The target is a heavy-metal-associated domain-containing protein.

Target sequence: MKKKFKLEDLDCANCAAKMEDAIKKIPGVNDASVSFMTQKMSIDAEDAKFDEIMKEVVAVCAKVEPDCKILF

Starting antibody Fv, numbered sequentially along each chain: VH: QVQLQQPGAELVKPGASVKLSCKASGYTFISYFMNWVKQRPGQGLEWIGNIYPYFALTHYNEKFKNKATLTVDTSSSTAYMQLSSLTSDDSAVYYCANKIHFRYYWGQGTLVTVSA VL: DIVMTQAAPSVPVTPGESVSISCRSSKSLVDASGYSQLYWFLQRPGQSPQLLIYRASNRDSGVPDRFSGSGSGTAFTLRISRVEAEDVGVYYCLQNLGLRLTFGAGTKLELK

Predicted starting complex, target first:
Amino acid sequence: MKKKFKLEDLDCANCAAKMEDAIKKIPGVNDASVSFMTQKMSIDAEDAKFDEIMKEVVAVCAKVEPDCKILF
Amino acid sequence: QVQLQQPGAELVKPGASVKLSCKASGYTFISYFMNWVKQRPGQGLEWIGNIYPYFALTHYNEKFKNKATLTVDTSSSTAYMQLSSLTSDDSAVYYCANKIHFRYYWGQGTLVTVSA
Amino acid sequence: DIVMTQAAPSVPVTPGESVSISCRSSKSLVDASGYSQLYWFLQRPGQSPQLLIYRASNRDSGVPDRFSGSGSGTAFTLRISRVEAEDVGVYYCLQNLGLRLTFGAGTKLELK
């Protein structure tokens, strides 16, 4: 399953890259992209576990950049 | 504008439970952690925990994990904290607070008084 | 958990003087973006905390320019120039480097 999300307050391309890298390391994530320019992320992950993976994505993003929010 | 509405006071008996509310407006409720903070009279601020409303995902200060239970009602944009087995040590002001666009917003606080 | 230390529990000051309040953290508060996740609040008697400074050095809207924040990493300072009577209260630092919040114990500003 692949879904896109708007982001709020993503401050730089380097922090977008760090966030993307951290998300890719979550078990069950097939691919991820985080774009500073568009303020969006894309997550491709296992259908059956997508919600559980997104809970981990929320936690990971809050640790990498506490001010960046994922808009659901 | 961001607003967090809390009732002003609750008078409760020892051993009972109380459920405190924090009604949010002016932002997308489901996408921001809601934090709860305790302050005893004349004392400092103490973080209790938070909840991410979209997933009802909670994190607790270890000190409060057997005292507080955090929930949300997303249809009314309201966060709740239930405090159980109340003692005089639970008499305090309880705040809800969150960070939106780099800024912290606080409710006015609910004064909980535990008295026989 | 990250321990936040405000070494001075109270600071007496004469109106019109300047004062500095310090806050230290047990580990660096610098996030992946290079910002220090350190916030300063004033709590006046009978009121909820009011934000003064976000990200260590940024003044919140409506906060007088006599308030300034400085520092990075583990050591932070709130400076209040030309202290006024309305500045009386307890000043708290807060860290938000992740999911868990931690407050300093507070520093009470008192007029002599």
């Amino acid at each position: 399953m692949k879904k896109k999300f708007k982001l709020e307050d993503l401050d730089c391309a380097n922090c977008a890259a760090k966030m993307e890298d951290a998300i890719k390391k979550i078990p069950g994530v097939n691919d991820a992209s985080v774009s500073f320019m568009t303020q969006k992320m894309s997550i491709d992950a296992e259908d059956a576990k997508f919600d559980e993976i997104m809970k981990e994505v929320v936690a990971v993003c809050a640790k990498v950049e506490p001010d960046c929010k994922i808009l659901f | 504008q961001v607003q967090l509405q809390q009732p002003g006071a609750e008078l409760v008996k020892p051993g009972a439970s109380v459920k405190l509310s924090c009604k949010a407006s002016g932002y997308t409720f489901i996408s921001y952690f809601m934090n709860w903070v305790k302050q005893r009279p004349g004392q400092g601020l103490e973080w209790i925990g938070n909840i991410y409303p979209y997933f009802a995902l909670t994190h607790y200060n270890e000190k409060f994990k057997n005292k507080a239970t955090l929930t949300v009602d997303t249809s009314s944009s309201t966060a709740y904290m239930q405090l159980s087995s109340l003692t005089s040590d639970d008499s305090a002001v309880y705040y809800c607070a969150n960070k939106i666009h780099f800024r912290y917003y606080w409710g006015q606080g609910t004064l909980v008084t535990v008295s026989a | 958990d990250i321990v936040m230390t405000q070494a001075a529990p109270s600071v007496p000051v004469t109106p019109g003087e300047s004062v500095s309040i310090s806050c230290r953290s047990s580990k660096s508060l610098v996030d992946a973006s290079g910002y220090s996740q350190l916030y300063w609040f004033l709590q006046r008697p009978g009121q909820s905390p009011q934000l003064l400074i976000y990200r260590a050095s940024n003044r919140d809207s409506g906060v007088p320019d006599r308030f300034s924040g400085s520092g990075s990493g583990t050591a932070f300072t709130l400076r209040i120039s030309r202290v006024e009577a309305e500045d009386v209260g307890v000043y708290y630092c807060l860290q938000n480097l992740g999911l868990r919040l931690t407050f300093g114990a507070g520093t009470k500003l008192e007029l002599k």

All structures and binding effects described here come from computer prediction, not from experiment.

## Variant 1

If the starting design acquires VL Y35H+Q37V+R55K+L97F, which way does predicted binding move?

Downward. VL R55 in CDR-L2 forms salt bridges with the target's acidic loop residues D11, E65 and D67, and lysine misses E65. VL V37 cannot make glutamine's hydrogen bond to target D67, and VL H35 only grazes target D11. VL F97 packs better against target P66, but the polar losses probably outweigh that. The starting design remains the working design.

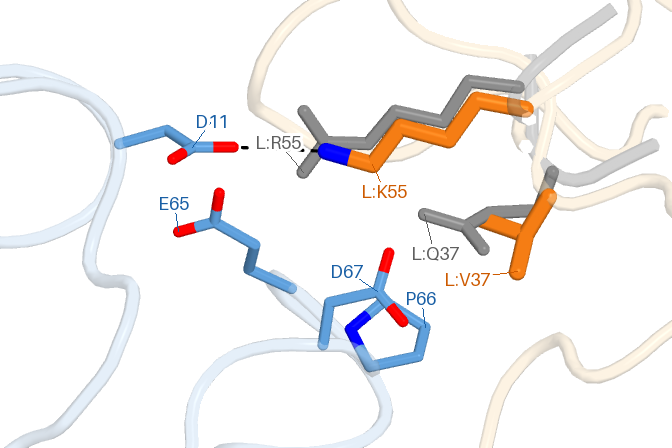
VL R55K and Q37V beside target D11, E65, P66 and D67, with old side chains gray, new ones orange and target residues blue. Here and below, any dashes link polar atoms that lie close in one sampled model; a bond that most other predictions lack is treated as absent in the text.

## Variant 2

Would VL Q37N alone tighten or loosen the modelled grip on the target?

Loosen it greatly. This CDR-L1 residue still packs against target P66, but its hydrogen bond to target D67 disappears, as do several contacts elsewhere. Asparagine offers the same amide on a side chain one carbon shorter, so reach seems to matter.

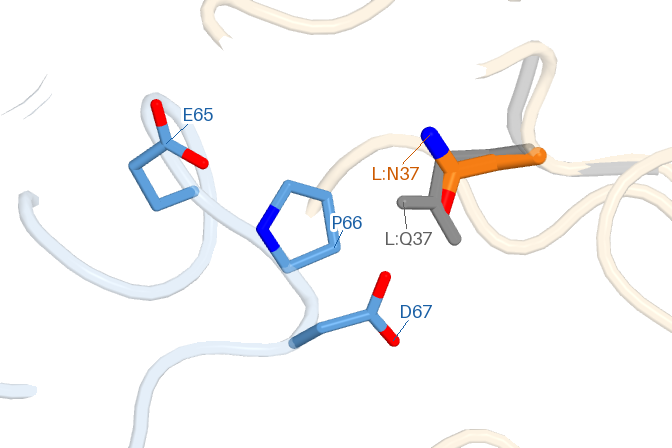
VL Q37N with target E65, P66 and D67.

## Variant 3

Is VH Y52W+L57D+H101K with VL G98Y predicted to bind better than, worse than or the same as the working design?

Far worse, and the model finds no reliable placement for it. VH Y52 originally packs against target V58 and F72 and hydrogen bonds to the I70 backbone, while VH H101 hydrogen bonds to target D9. VH L57 and VL G98 make only glancing contact. Added bulk may crowd the interface, but no single replacement can be blamed.

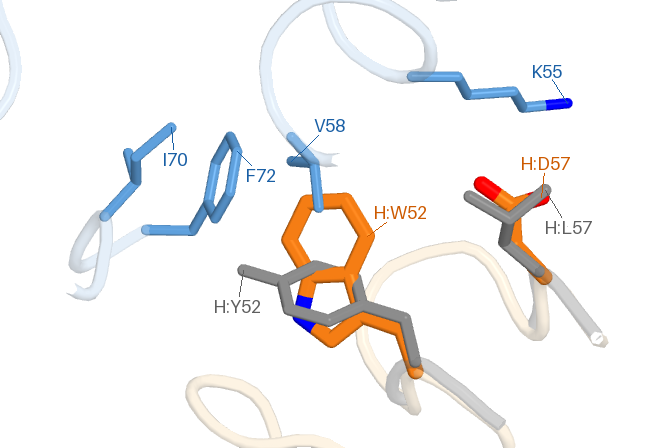
VH Y52W and L57D, overlaid on the working design's pose, with target K55, V58, I70 and F72.

## Variant 4

Would dropping VH F55V with VL A32Y+S33F+Q37L from the panel mean missing a better binder?

No, predicted binding declines sharply, leaving no trustworthy complex. VH F55 in CDR-H2 normally lies across target M54, K55, V58 and F72, a surface that valine is probably too small to cover. In CDR-L1, large rings replace small residues beside target C15, K18 and V64, and the side chains that hydrogen bond to target E65 and D67 are removed. Any of these could contribute.

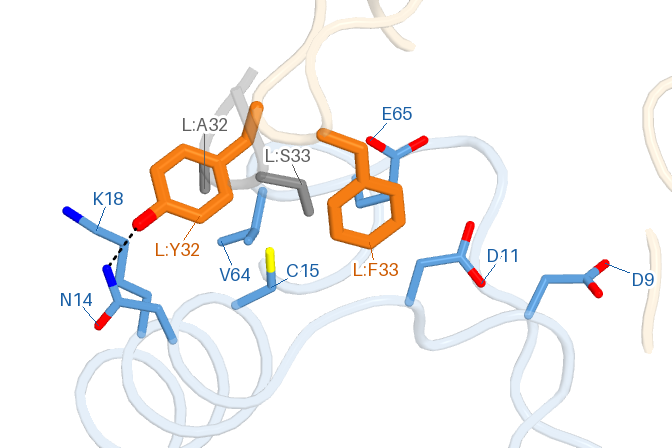
VL S33F and A32Y with target D9, D11, N14, C15, K18, V64 and E65.

## Variant 5

Suppose the working design acquires VL L99P. In which direction does computed binding go?

Down. This CDR-L3 leucine packs against A62 on a target helix, whereas proline touches target K63 instead. VH I30 also loses target F72, and VH F102 loses target D11. Proline's shorter reach and constrained backbone may seat the antibody less well.

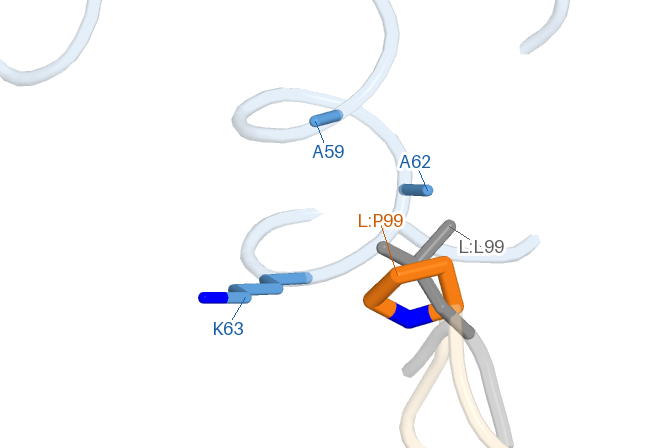
VL L99P with target A59, A62 and K63.

## Variant 6

Does VH S31F with VL Y39L strengthen or weaken the predicted hold?

It weakens it. VH S31 in CDR-H1 packs against target L71 and hydrogen bonds to the backbone of F72, the target's final residue. Phenylalanine packs against both but forfeits that bond. VL L39 also gives up tyrosine's hydrogen bond to target D67. The added packing apparently cannot compensate, though the two effects are not separated.

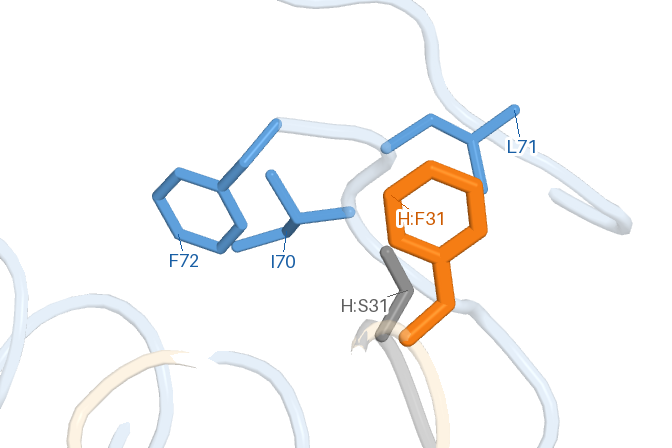
VH S31F with target I70, L71 and F72.

## Variant 7

How does VH S31Y+F55R compare with the working design: better, worse or the same?

Much worse in the prediction, with no convincing binding arrangement. Both original residues touch target F72. Tyrosine puts a large ring where VH S31 meets the target backbone, and arginine brings charge to the largely nonpolar patch under VH F55. Either could be disruptive.

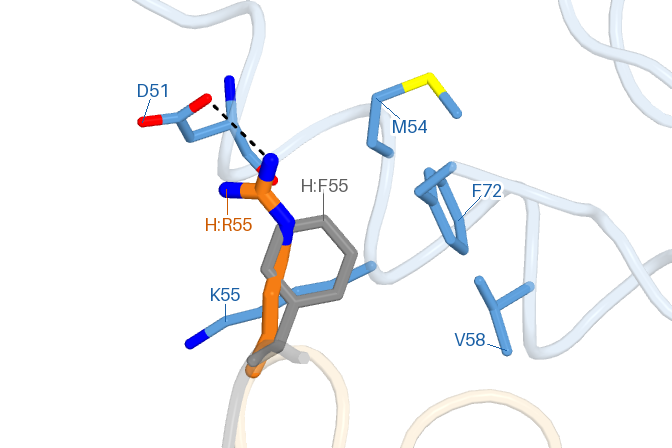
VH F55R with target D51, M54, K55, V58 and F72.

## Variant 8

If VH F33L with VL S33D is left off the panel, is a better binder lost?

No, expected binding falls steeply, and the model cannot place the antibody with confidence. Leucine removes the CDR-H1 ring that packs against target V58. Aspartate replaces a serine that hydrogen bonds to target E65, so it would probably put two negative charges together. That repulsion is a plausible cause, but it is not isolated.

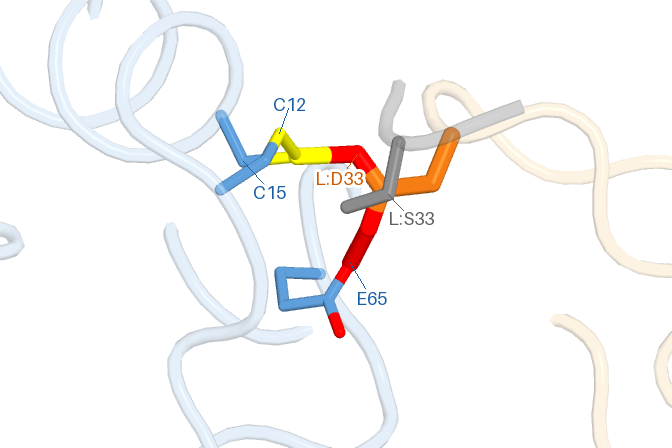
VL S33D with target C12, C15 and E65.

## Variant 9

With VL G98K added to the working design, which way does predicted binding shift?

Downward. The CDR-L3 glycine only brushes target A62, K63 and P66, and lysine finds no lasting partner. Elsewhere, VL Y39 loses its hydrogen bond to target D67, while VH K99 gains one to the target P66 backbone. Positive charge near target K63, or the loss of glycine's flexibility, may be the cost.

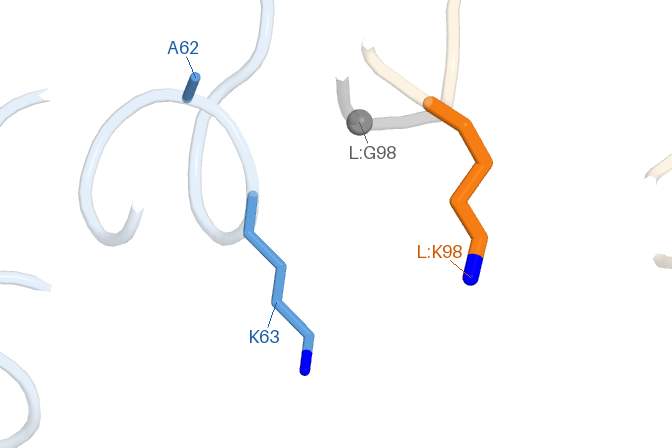
VL G98K with target A62 and K63.

## Variant 10

Would VH F55R by itself tighten or loosen the computed grip?

Loosen it drastically, to the point that no dependable complex emerges. This replacement is therefore enough to produce the kind of decline seen in variant 7. Phenylalanine's flat, nonpolar ring appears to suit target M54, V58 and F72 much better than a flexible, charged side chain, which target K55 might also repel.

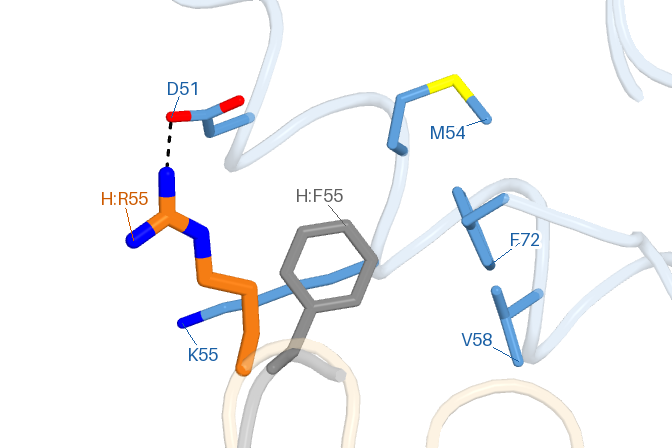
VH F55R on its own with target D51, M54, K55, V58 and F72.

## Variant 11

Is VH S31V+F55E a better, worse or equal binder in the model?

Far worse, again without a credible placement. Glutamate could in principle pair with target K55, but it sacrifices the ring's packing across the surrounding patch. Valine also removes the hydroxyl that VH S31 offers to the target F72 backbone. With that caveat, the result suggests that neither charge substitutes for the ring.

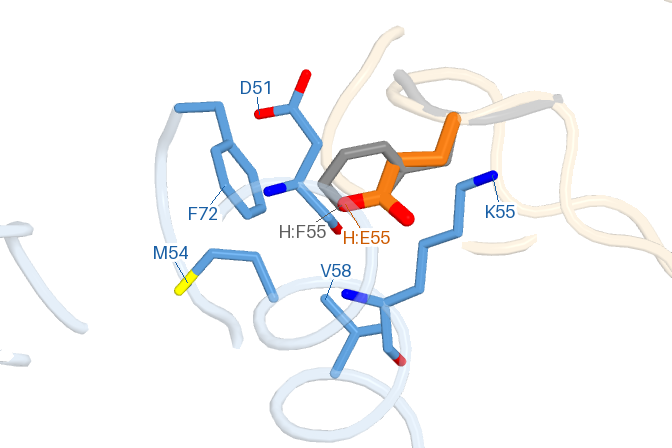
VH F55E, overlaid on the working design's pose, with target D51, M54, K55, V58 and F72.

## Variant 12

Would skipping VH Y54Q+F55P mean overlooking a better binder?

No, predicted binding drops heavily and the binding position becomes uncertain. These neighbouring CDR-H2 rings both pack against target F72. Removing them probably strips away much of its cover, and proline may also distort the loop.

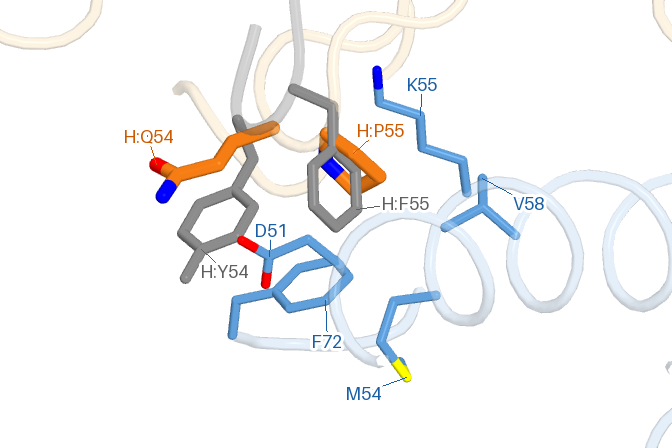
VH F55P and Y54Q with target D51, M54, K55, V58 and F72.

## Variant 13

If the working design takes on VL S33N, where does computed binding head?

Downward. Like serine, asparagine packs against target C15 and hydrogen bonds to target E65. Elsewhere, VH F102 loses contact with target D11, but VL D31 moves away from the like charge of target E65, which ought to help. The contacts do not clearly explain the decline.

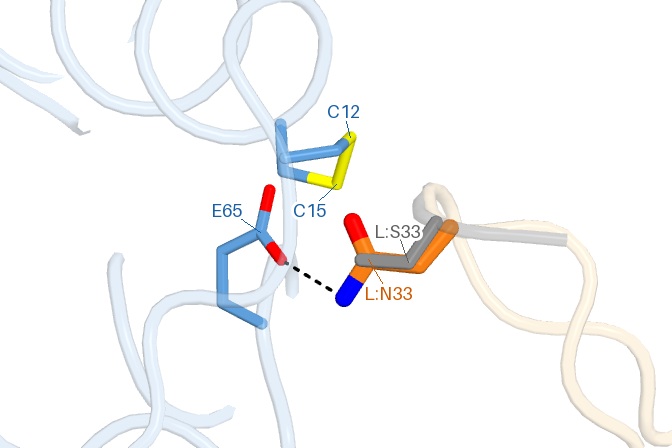
VL S33N with target C12, C15 and E65.

## Variant 14

Does VH S31N tighten or loosen the predicted grip?

It tightens it, and this variant becomes the working design. Asparagine keeps both the packing against target L71 and the hydrogen bond to the target F72 backbone. A small polar side chain seems to suit this position, but the contacts do not account for the gain. Some even disappear, including the hydrogen bonds from VL A32 to target K18 and from VL Y39 to target D67.

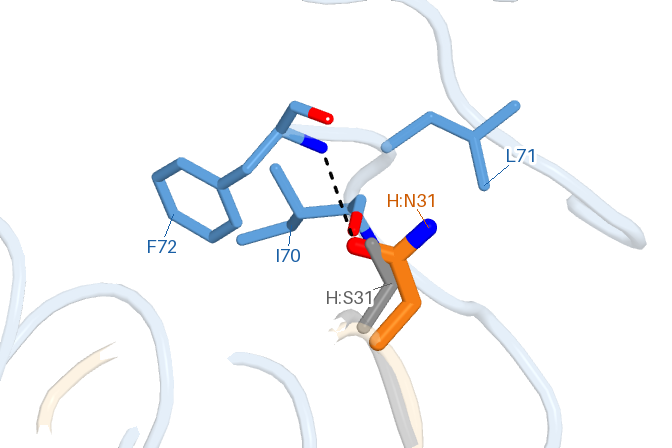
VH S31N with target I70, L71 and F72.

## Variant 15

Is VL A32R expected to be better than, worse than or the same as the new working design?

Worse. The CDR-L1 alanine packs against target V64, and their backbones share a hydrogen bond. Arginine keeps the packing but exchanges that bond for one from its backbone to target K18. Losing the backbone pairing, or bringing positive charge near K18, may outweigh the packing gained elsewhere.

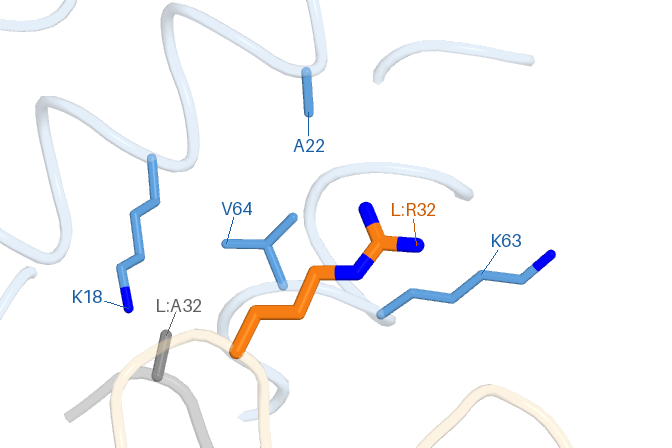
VL A32R with target K18, A22, K63 and V64.

## Variant 16

Would cutting VH Y52F with VL D31A from the panel mean missing a better binder?

Yes, it is predicted to bind better, and both replacements enter the working design. VH Y52 no longer hydrogen bonds to target I70 at this stage, and phenylalanine preserves its packing against target V58 and F72. VL D31 sits close to the like charges of target E65 and D67. Alanine removes that conflict while only skimming the surface, and the VL S33 backbone gains a hydrogen bond to target E65. Relief of repulsion is a likely contributor, though neither replacement is tested alone.

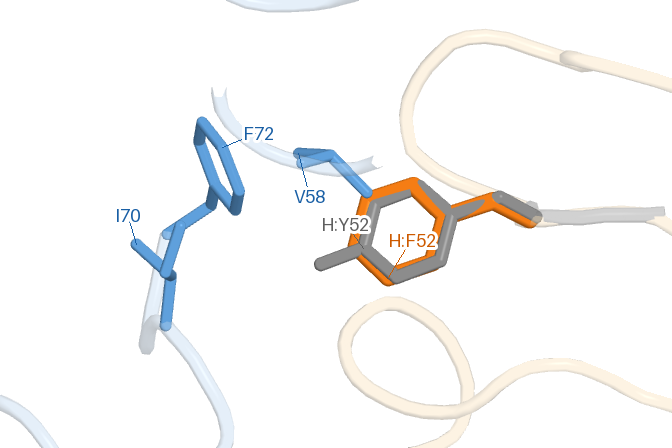
VH Y52F with target V58, I70 and F72.

## Variant 17

Should the working design acquire VH F33S+F102L with VL L97F+L99V, which way would predicted binding move?

A long way down. VH S33 loses the ring's contact with target V58, as does the unchanged VH F55. VH L102 keeps target D67 but no longer reaches D9 or D11. VL V99 loses leucine's packing against target A59, A62 and K63, and VL F97 only grazes target P66. Shrinking several contacting side chains together probably leaves the interface poorly filled.

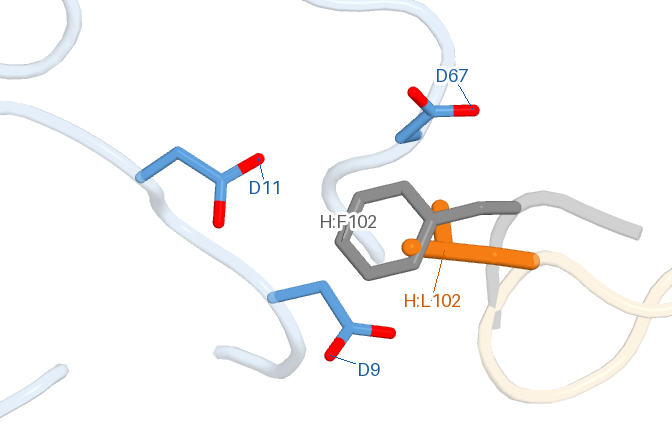
VH F102L with target D9, D11 and D67.

## Variant 18

Would VH K99L+I100L+F102Y with VL Y39N tighten or loosen the modelled grip?

Tighten it, so all four replacements are carried forward. In CDR-H3, VH Y102 keeps the ring's packing against target D9, D11 and D67, and its hydroxyl adds a hydrogen bond to D11. VH L99 gives up lysine's salt bridge with target D67 but also escapes the like charge of target K69. VH L100 and VL N39 make no persistent target contact, and VL S33 loses its hydrogen bonds to target E65. The new bond and reduced repulsion may explain the gain, but the credit belongs to the set.

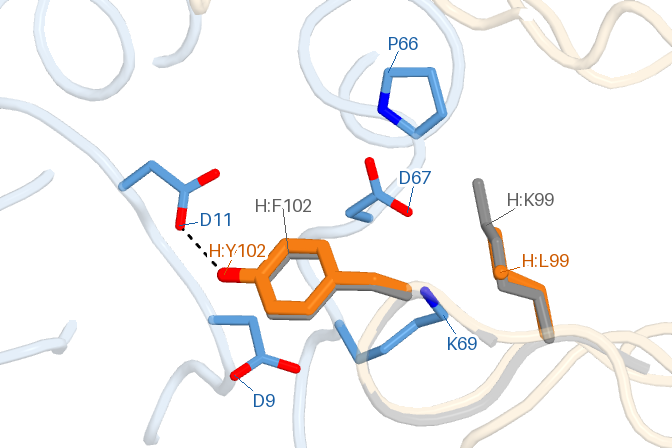
VH F102Y and K99L with target D9, D11, P66, D67 and K69.

## What the predictions favor

The best design overall is variant 18, carrying VH S31N+Y52F+K99L+I100L+F102Y and VL D31A+Y39N. It is predicted to bind far better than the starting design, with a confidently modelled interface.

Final sequence: VH: QVQLQQPGAELVKPGASVKLSCKASGYTFINYFMNWVKQRPGQGLEWIGNIFPYFALTHYNEKFKNKATLTVDTSSSTAYMQLSSLTSDDSAVYYCANLLHYRYYWGQGTLVTVSA VL: DIVMTQAAPSVPVTPGESVSISCRSSKSLVAASGYSQLNWFLQRPGQSPQLLIYRASNRDSGVPDRFSGSGSGTAFTLRISRVEAEDVGVYYCLQNLGLRLTFGAGTKLELK

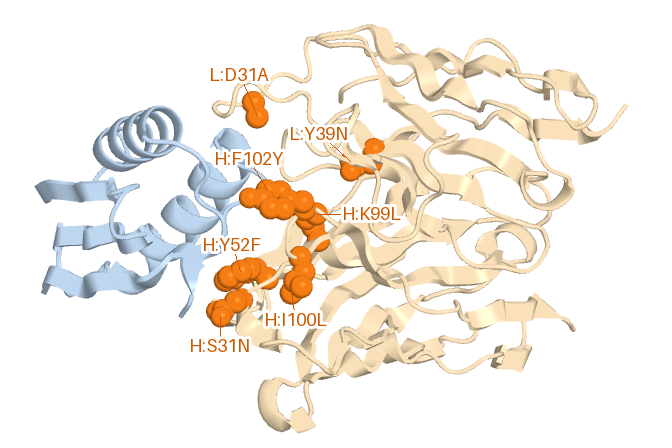
The whole final complex, with the target pale blue, the binder pale orange and side chains that differ from the start as orange spheres.

On the target's nonpolar patch around M54, V58 and F72, the predictions favor aromatic rings at VH 33, 52, 54 and 55. The evidence is strongest for VH F55, since every variant replacing it fares much worse. At the patch's edge, they favor a small polar residue at VH 31, with asparagine the best tried. Leucine at VL 99 covers the helix at target A59 and A62, and alanine at VL 32 fits against target V64.

The target's acidic loops call for polar partners with enough reach. The favored design uses VL Q37 for target D67, VL R55 for D11, E65 and D67, VH Y102 for D11, and VH H101 for D9, while VH Y32 hydrogen bonds to nearby target E8. It leaves VL 31 and VH 99 uncharged, although those choices are tested only in combinations.

The predictions argue against shortening VL Q37, putting charge at VH 55, lengthening VL A32 or G98 into basic residues, and introducing asparagine at VL 33 or proline at VL 99. More tentatively, they discourage shrinking the packing side chains or placing acidic residues beside target E65 and D67.